The target is a GntR family transcriptional regulator from Microvirga.

Target sequence: MSDILSLRSIVAEKIAASILSGEFEPGAQLKEAALAERLGVSRAPVREALRLLEERRLVESHPYSGARVTVFTPEDVADLYELREVLEARAAYKAAMRATEEDIAELKAIIDQEATQISGEAVEATGDEPNIDFHQKIIQISGNREFARLMNNDFWRYNRILYRMHWGRKEGRDEERHIEHVRIFEAIQSGDGPLAELLMRRHVQSTRVVIGEARQVRYGRRASDKV

Starting binder sequence: MTKEELKERKKELDKAADEAYDKLMEENKDKIEEIFDKIKESKDDEELHAKYYNELKDLFKKIDAEWEKEIDKLHIKYLGVPR

This is the structural model for those sequences.
Amino acid sequence: MSDILSLRSIVAEKIAASILSGEFEPGAQLKEAALAERLGVSRAPVREALRLLEERRLVESHPYSGARVTVFTPEDVADLYELREVLEARAAYKAAMRATEEDIAELKAIIDQEATQISGEAVEATGDEPNIDFHQKIIQISGNREFARLMNNDFWRYNRILYRMHWGRKEGRDEERHIEHVRIFEAIQSGDGPLAELLMRRHVQSTRVVIGEARQVRYGRRASDKV
Amino acid sequence: MTKEELKERKKELDKAADEAYDKLMEENKDKIEEIFDKIKESKDDEELHAKYYNELKDLFKKIDAEWEKEIDKLHIKYLGVPR
Repeated sequence: MSDILSLRSIVAEKIAASILSGEFEPGAQLKEAALAERLGVSRAPVREALRLLEERRLVESHPYSGARVTVFTPEDVADLYELREVLEARAAYKAAMRATEEDIAELKAIIDQEATQISGEAVEATGDEPNIDFHQKIIQISGNREFARLMNNDFWRYNRILYRMHWGRKEGRDEERHIEHVRIFEAIQSGDGPLAELLMRRHVQSTRVVIGEARQVRYGRRASDKV
Repeated sequence: MTKEELKERKKELDKAADEAYDKLMEENKDKIEEIFDKIKESKDDEELHAKYYNELKDLFKKIDAEWEKEIDKLHIKYLGVPR
């Protein structure tokens, strides 16, 4: 592997971090020269990093304005959640059939950490402990490499930020989400594939935020077709 | 209705639809928990497990159907036309 390939990955991670932190807002223009200067690198690894981020939908190329941070429309978010619903439900089924005792322990640890964060009794973790999302862990346990490729680390980080920044969270939703995670975990722990699948599908449906046009599409609409 | 008014009405519709869903889930919370517990207790009895699994599935279908009816009402209320 050339040094440029490794460098492009480092640059991509730094740009991704700035997007996920909100330093680069959705729709913001990402100019190669400015990024190269800011990051202390030449323009080539920046260009390659932006192509990598485009493949993962964090960045969009535009013919006349260059690269921009991706903006999801309400319709895009609805489509994203439909994809999540189908794939994650199947992943939960497979995880229930395949989880090892180690996988179960790891899922339990994620749920326990979640519970302490809700109660406000969280102990400050060291900076070295990885945080892995409950959904991401289930994709991993499912053993389907294509699920993991499509729903990679950038997918989960960006999805989490997008949900928080654009679609809001309701008061009490964290507690409801935790209960739903526990039920999915229990189904996986007991090896109940059909139940895990049903509960995950329901869970993803319940976390979806849908605005206007997407709800019309979902509910048999086409007010325009009534002409 | 102006474009800004329509946009605001759609936001209100979405919020009301979410609240209607939450209310339906809360109204069925005890029943859902009861069925889930029965599924767990019956994990070693294939026929009984399938019965309770189907009961949970049917309850979710009923909740969704009720939510669709509420959304129809809310659509007229906030946007002035049926879906």

All structures and outcomes here are computed, with each effect inferred by comparing predicted interfaces rather than measured.

How would you describe the impact of H49N with D64Y on binding? Strongly negative, by prediction. In the starting design's second helix, H49 hydrogen-bonds to target D192 and D64 forms a salt bridge with target R202. Asparagine is shorter and tyrosine uncharged, so both links may suffer, but the variant has no reliable pose and neither mutation can be singled out.

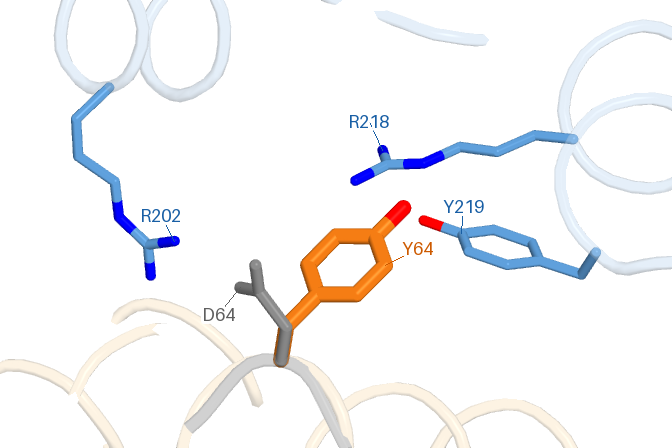
D64Y laid onto the earlier pose, with the old side chain gray, the new one orange, and target R202, R218 and Y219 blue. In every panel, a dashed line is a polar contact in that particular model; only those that persist from model to model count as bonds in the text.

Would you agree that the I32L, F36A variant binds better than the starting design? No, it is predicted to bind far worse. In the first helix, I32 only grazes target R183, while F36 packs against target R183 and L199. Alanine would leave much of that surface uncovered, though the resulting pose is too uncertain to confirm this.

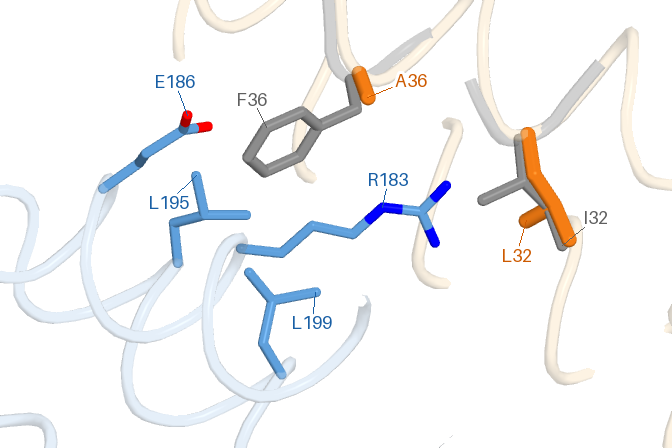
F36A and I32L laid onto the earlier pose near target R183, E186, L195 and L199.

Is the F60M variant a poorer binder than the starting design? Yes, a much poorer one in the prediction. F60, in the second helix, rests on target L198 and R202, and with methionine no dependable pose emerges. A flexible chain may be a poor substitute for a flat ring here.

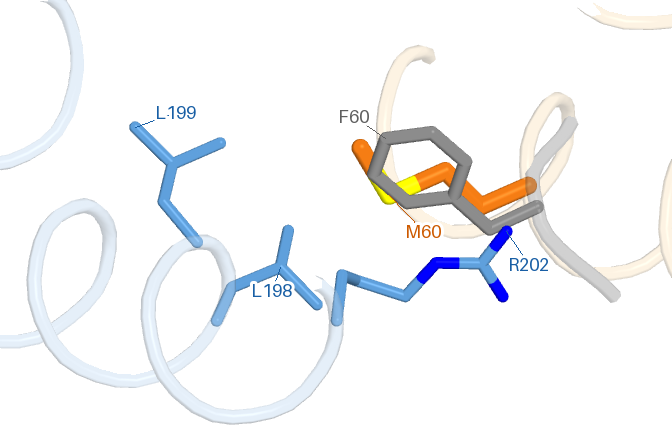
F60M with target L198, L199 and R202.

Could I32L alone boost affinity? Yes, it is predicted to, and this variant becomes the current lead. I32 brushes target R183, whereas L32 has no steady contact in the shifted pose, so contacts do not explain the gain. The result does point to F36A as the harmful part of the earlier pair.

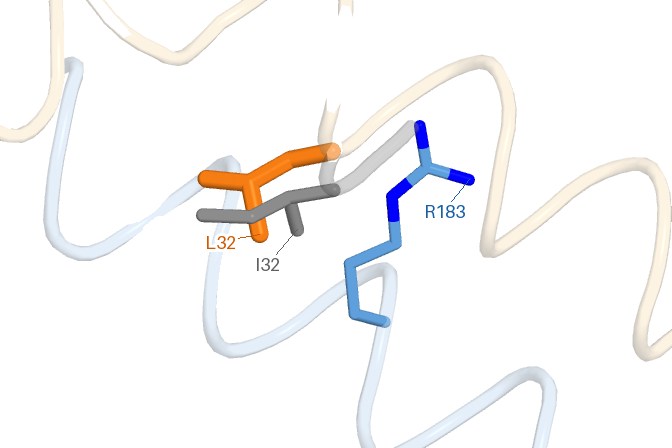
I32L beside target R183.

Does H75F favour binding or disfavour it? Neither, the prediction suggests, so the lead stays. H75, late in the second helix, has no lasting target contact. F75 packs on target Y219, but the pose shifts and binder K43 loses its hydrogen bond to the backbone of target S190. The two effects may cancel.

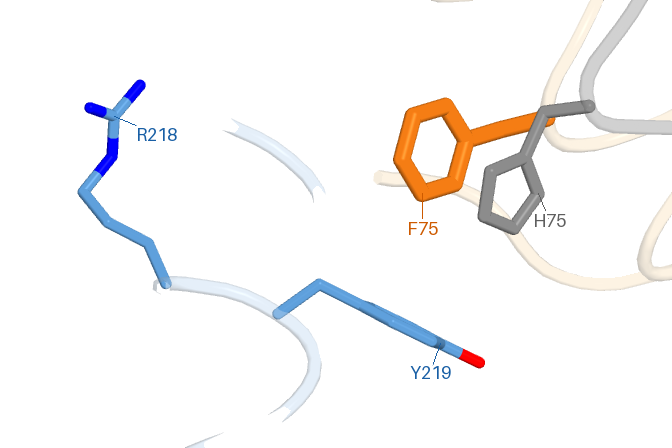
H75F with target R218 and Y219.

What impact do E33Q and H49F together have on binding? A large negative one is expected. In the lead, E33 of the first helix only skims target R183, while H49 hydrogen-bonds to target D192. Phenylalanine cannot make that bond, a plausible cause, but the pose is unreliable and the mutations are not separated.

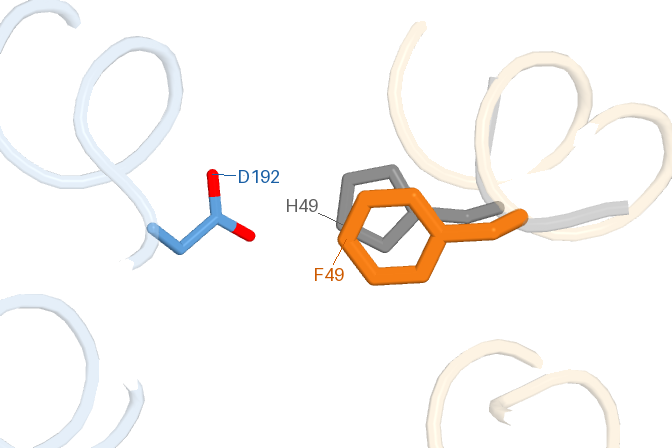
H49F laid onto the earlier pose beside target D192.

Would you agree that F60E improves on the current lead? No, its predicted binding is far weaker. F60 covers target L198, L199 and R202, and the variant finds no convincing pose. Glutamate could in principle pair with the arginine, but a charge probably suits the two leucines badly.

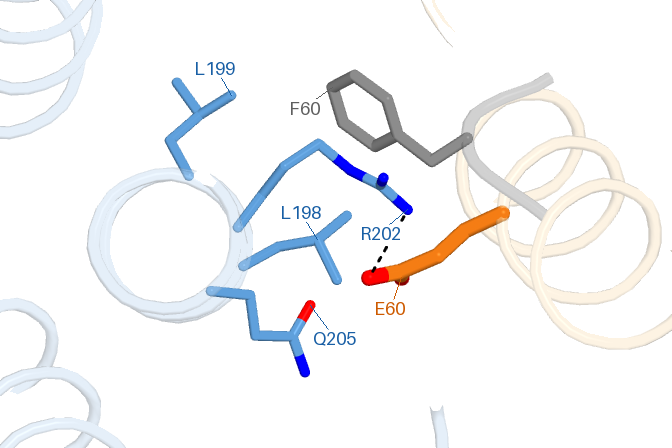
F60E with target L198, L199, R202 and Q205.

Is the E33K variant a poorer binder? No, it is modelled as about equivalent, and is not kept. Both side chains make only glancing contact with target R183. As the pose shifts, binder D18 gains packing on target K170, while binder L56 and K57 lose theirs on target L198. Tolerance of a reversed charge suggests that position 33 contributes little in this lead.

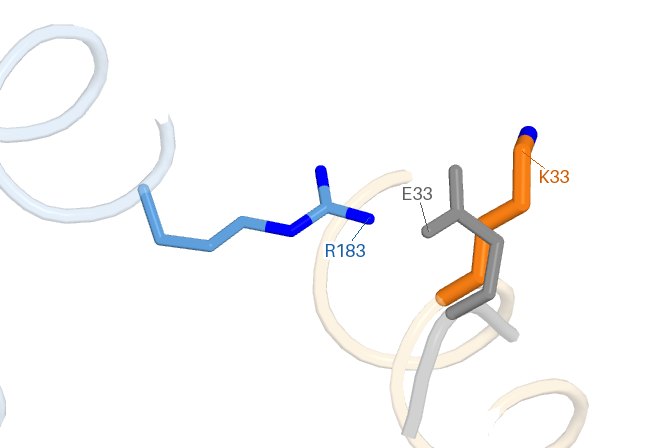
E33K beside target R183.

Could L56H strengthen binding? No, it is predicted to weaken it sharply. L56, a turn from F60 on the second helix, packs against target L198. The variant cannot be placed with confidence, perhaps because polar histidine is ill suited to this hydrophobic patch.

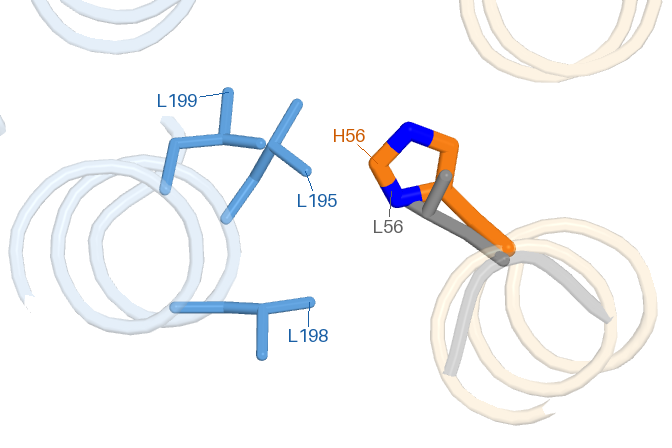
L56H laid onto the earlier pose near target L195, L198 and L199.

Does the combination of D14E and D64W favour binding or disfavour it? It is computed to disfavour it heavily. D14, in the first helix, lightly touches target H166, V209 and V210, and D64 pairs with target R202. No trustworthy pose results. Both variants that replace D64 with an aromatic residue fare badly, hinting that the salt bridge matters, but each carries a second mutation.

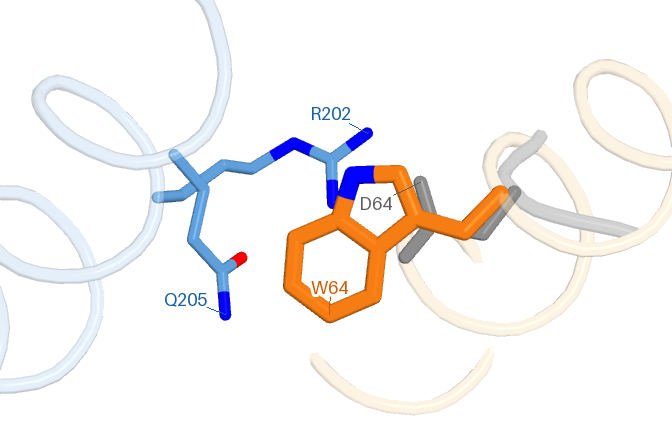
D64W laid onto the earlier pose near target R202 and Q205.

How would you describe the impact of D14W? Positive, by prediction, and it joins I32L in the current lead. Where aspartate only grazes the target, tryptophan packs on target G212, E213 and Q216, probably helped by its broad ring. The pose shifts, bringing binder D18 against target V209, while binder K43 loses its contacts with target S190 and binder K57 its packing on target L198.

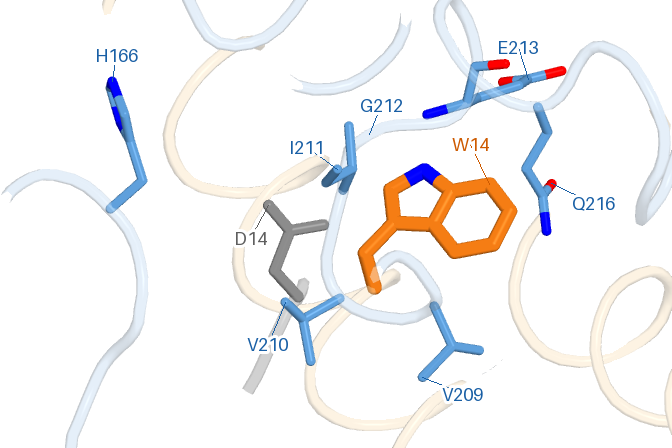
D14W with target H166, the stretch from V209 to E213, and Q216.

Would you agree that the K57E variant is a better binder than the current lead? No, it is expected to bind worse. K57, in the second helix, now just reaches target L198, and E57 has no steady contact. So small a loss hardly explains the result, though the reversed charge may contribute.

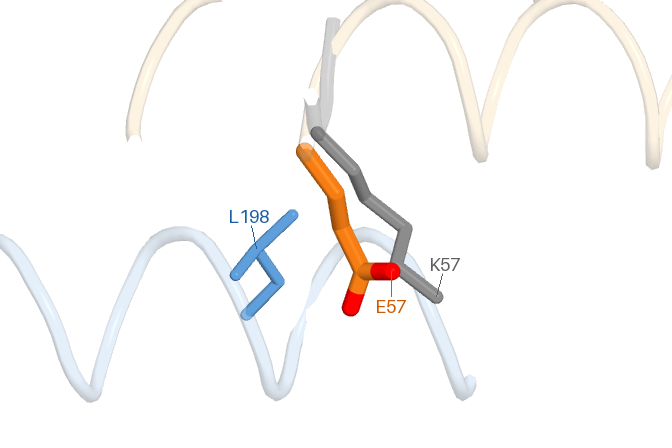
K57E beside target L198.

Is the D22T variant a poorer binder? No, the prediction is about level, and the lead is unchanged. D22, in the first helix, forms a salt bridge with target K170 but lies near the like charge of target E176. T22 hydrogen-bonds to both and packs on E176, apparently giving up an attraction and a repulsion in an even trade.

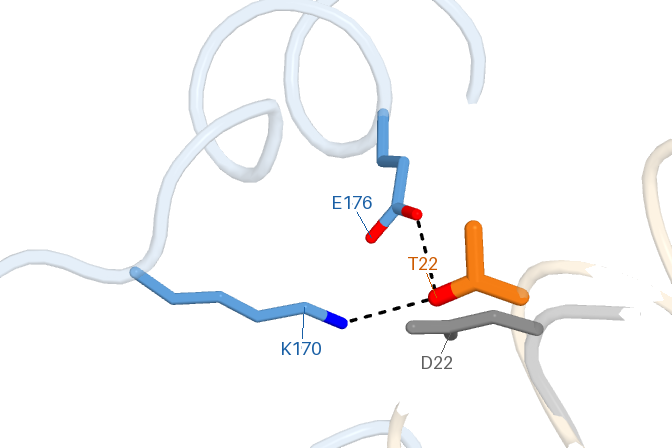
D22T with target K170 and E176.

Could D72V boost affinity? No, the computed effect is a reduction. Neither side chain at this second-helix position holds a target contact, although the pose shifts. Valine's low helix propensity might play a part, but the contacts offer no explanation.

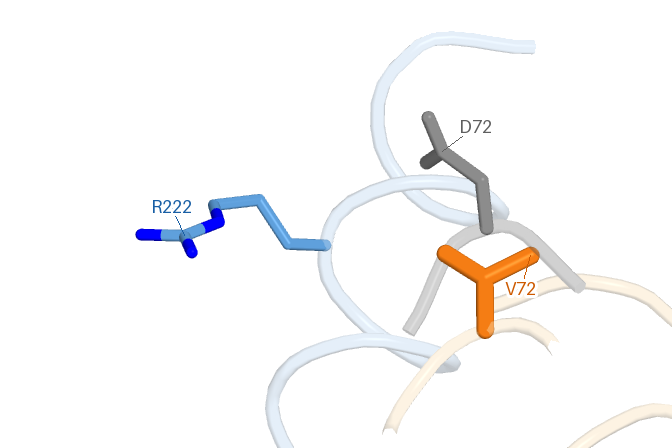
D72V with target R222.

Does F60L favour binding or disfavour it? It strongly disfavours predicted binding. F60 spans target L198, L199 and R202, while L60 keeps only R202. With methionine and glutamate also faring badly, this site seems to need the size and shape of the ring as well as hydrophobicity.

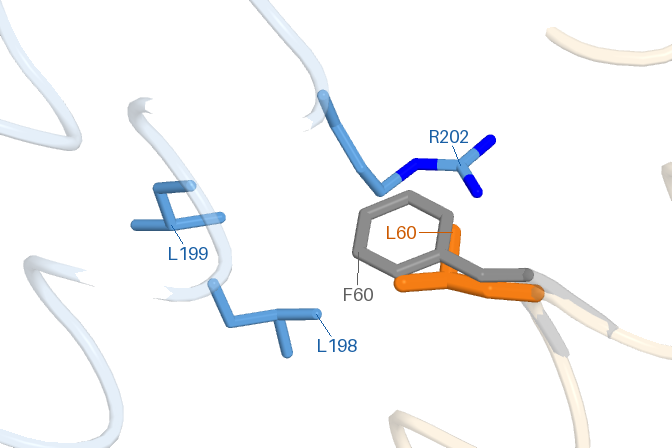
F60L with target L198, L199 and R202.

What is the impact of Y53W on binding? Strongly negative, according to the prediction. Y53, in the second helix, lies against target P194, L195 and L198. Tryptophan leaves the pose in doubt, possibly because its double ring is too bulky for that spot.

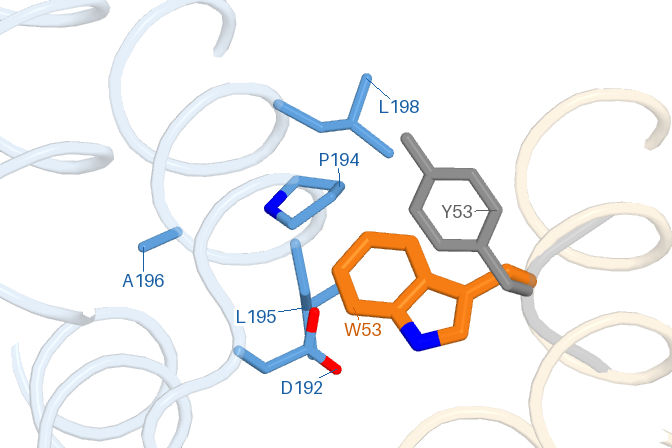
Y53W laid onto the earlier pose near target D192, P194, L195, A196 and L198.

Would you agree that Y21W with K57R improves on the current lead? No, the pair is predicted to bind worse. In the first helix, W21 replaces the hydrogen bond from Y21 to target R202 with packing on target R202 and R208. R57 packs on target L198, which K57 only brushes, and binder K10 gains a salt bridge with target D225. The lost hydrogen bond may outweigh these additions, but neither mutation is tested alone.

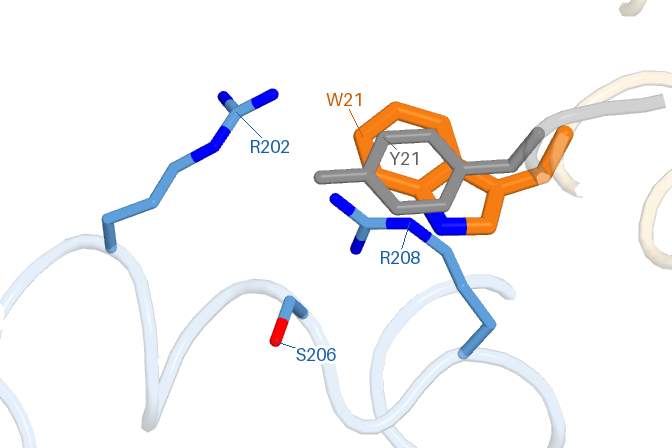
Y21W with target R202, S206 and R208.

Is the W14Q, F36L variant a poorer binder? No, it is predicted to be a better one, and both mutations are kept. W14 lies on target G212, E213 and Q216, whereas Q14 packs on target W167, V209 and V210 and hydrogen-bonds to the backbone of R208 and V210. Glutamine's amide plausibly suits this loop's backbone. L36 retains the packing of F36 on target R183 and L199, so a leucine seems large enough there.

In the shifted pose, binder L13 packs on target V210, binder D18 hydrogen-bonds to target W167, and binder Y21 packs on target S206. Binder D18, D22 and Y53 lose contacts with target V209, K170 and L195, respectively. The gain cannot be assigned to either mutation alone.

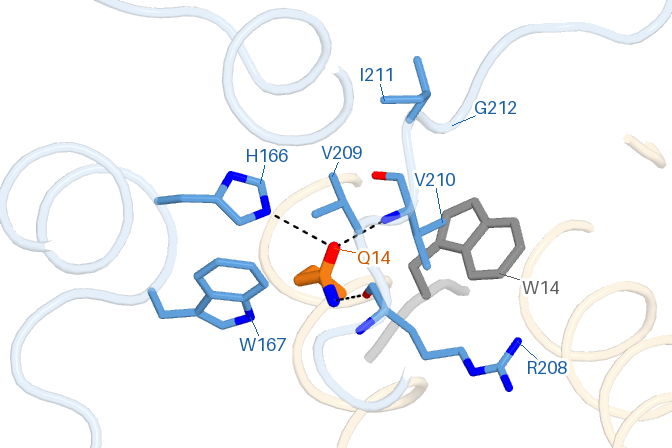
W14Q with target H166, W167 and the stretch from R208 to G212.

This variant is the best overall, differing from the start by D14Q, I32L and F36L. It has a confidently modelled interface and far better predicted binding than the starting design.

Final binder sequence: MTKEELKERKKELQKAADEAYDKLMEENKDKLEEILDKIKESKDDEELHAKYYNELKDLFKKIDAEWEKEIDKLHIKYLGVPR

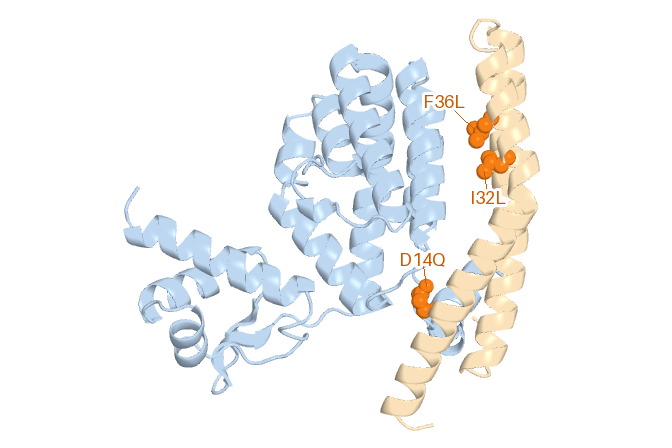
The final complex, with the target pale blue, the binder pale orange, and side chains that differ from the start as orange spheres.

The predictions favour a closely fitted hydrophobic face over target P194, L195, L198 and L199. On the binder, that means phenylalanine at 60, tyrosine at 53, leucine at 56, and leucine or phenylalanine at 36. Leucine is preferred to isoleucine at 32, for unclear reasons. At the target loop from R208 to G212, the best design uses binder Q14 for packing and backbone hydrogen bonds.

The predictions also support keeping binder H49 for target D192, the acidic binder D64 for target R202 and R208, and binder Y21, although these are only changed in pairs. Binder positions 22, 33 and 75 appear more forgiving. The changes to avoid are losing the ring at 60, enlarging it at 53, making 56 polar, shrinking 36 to alanine and, less severely, K57E and D72V.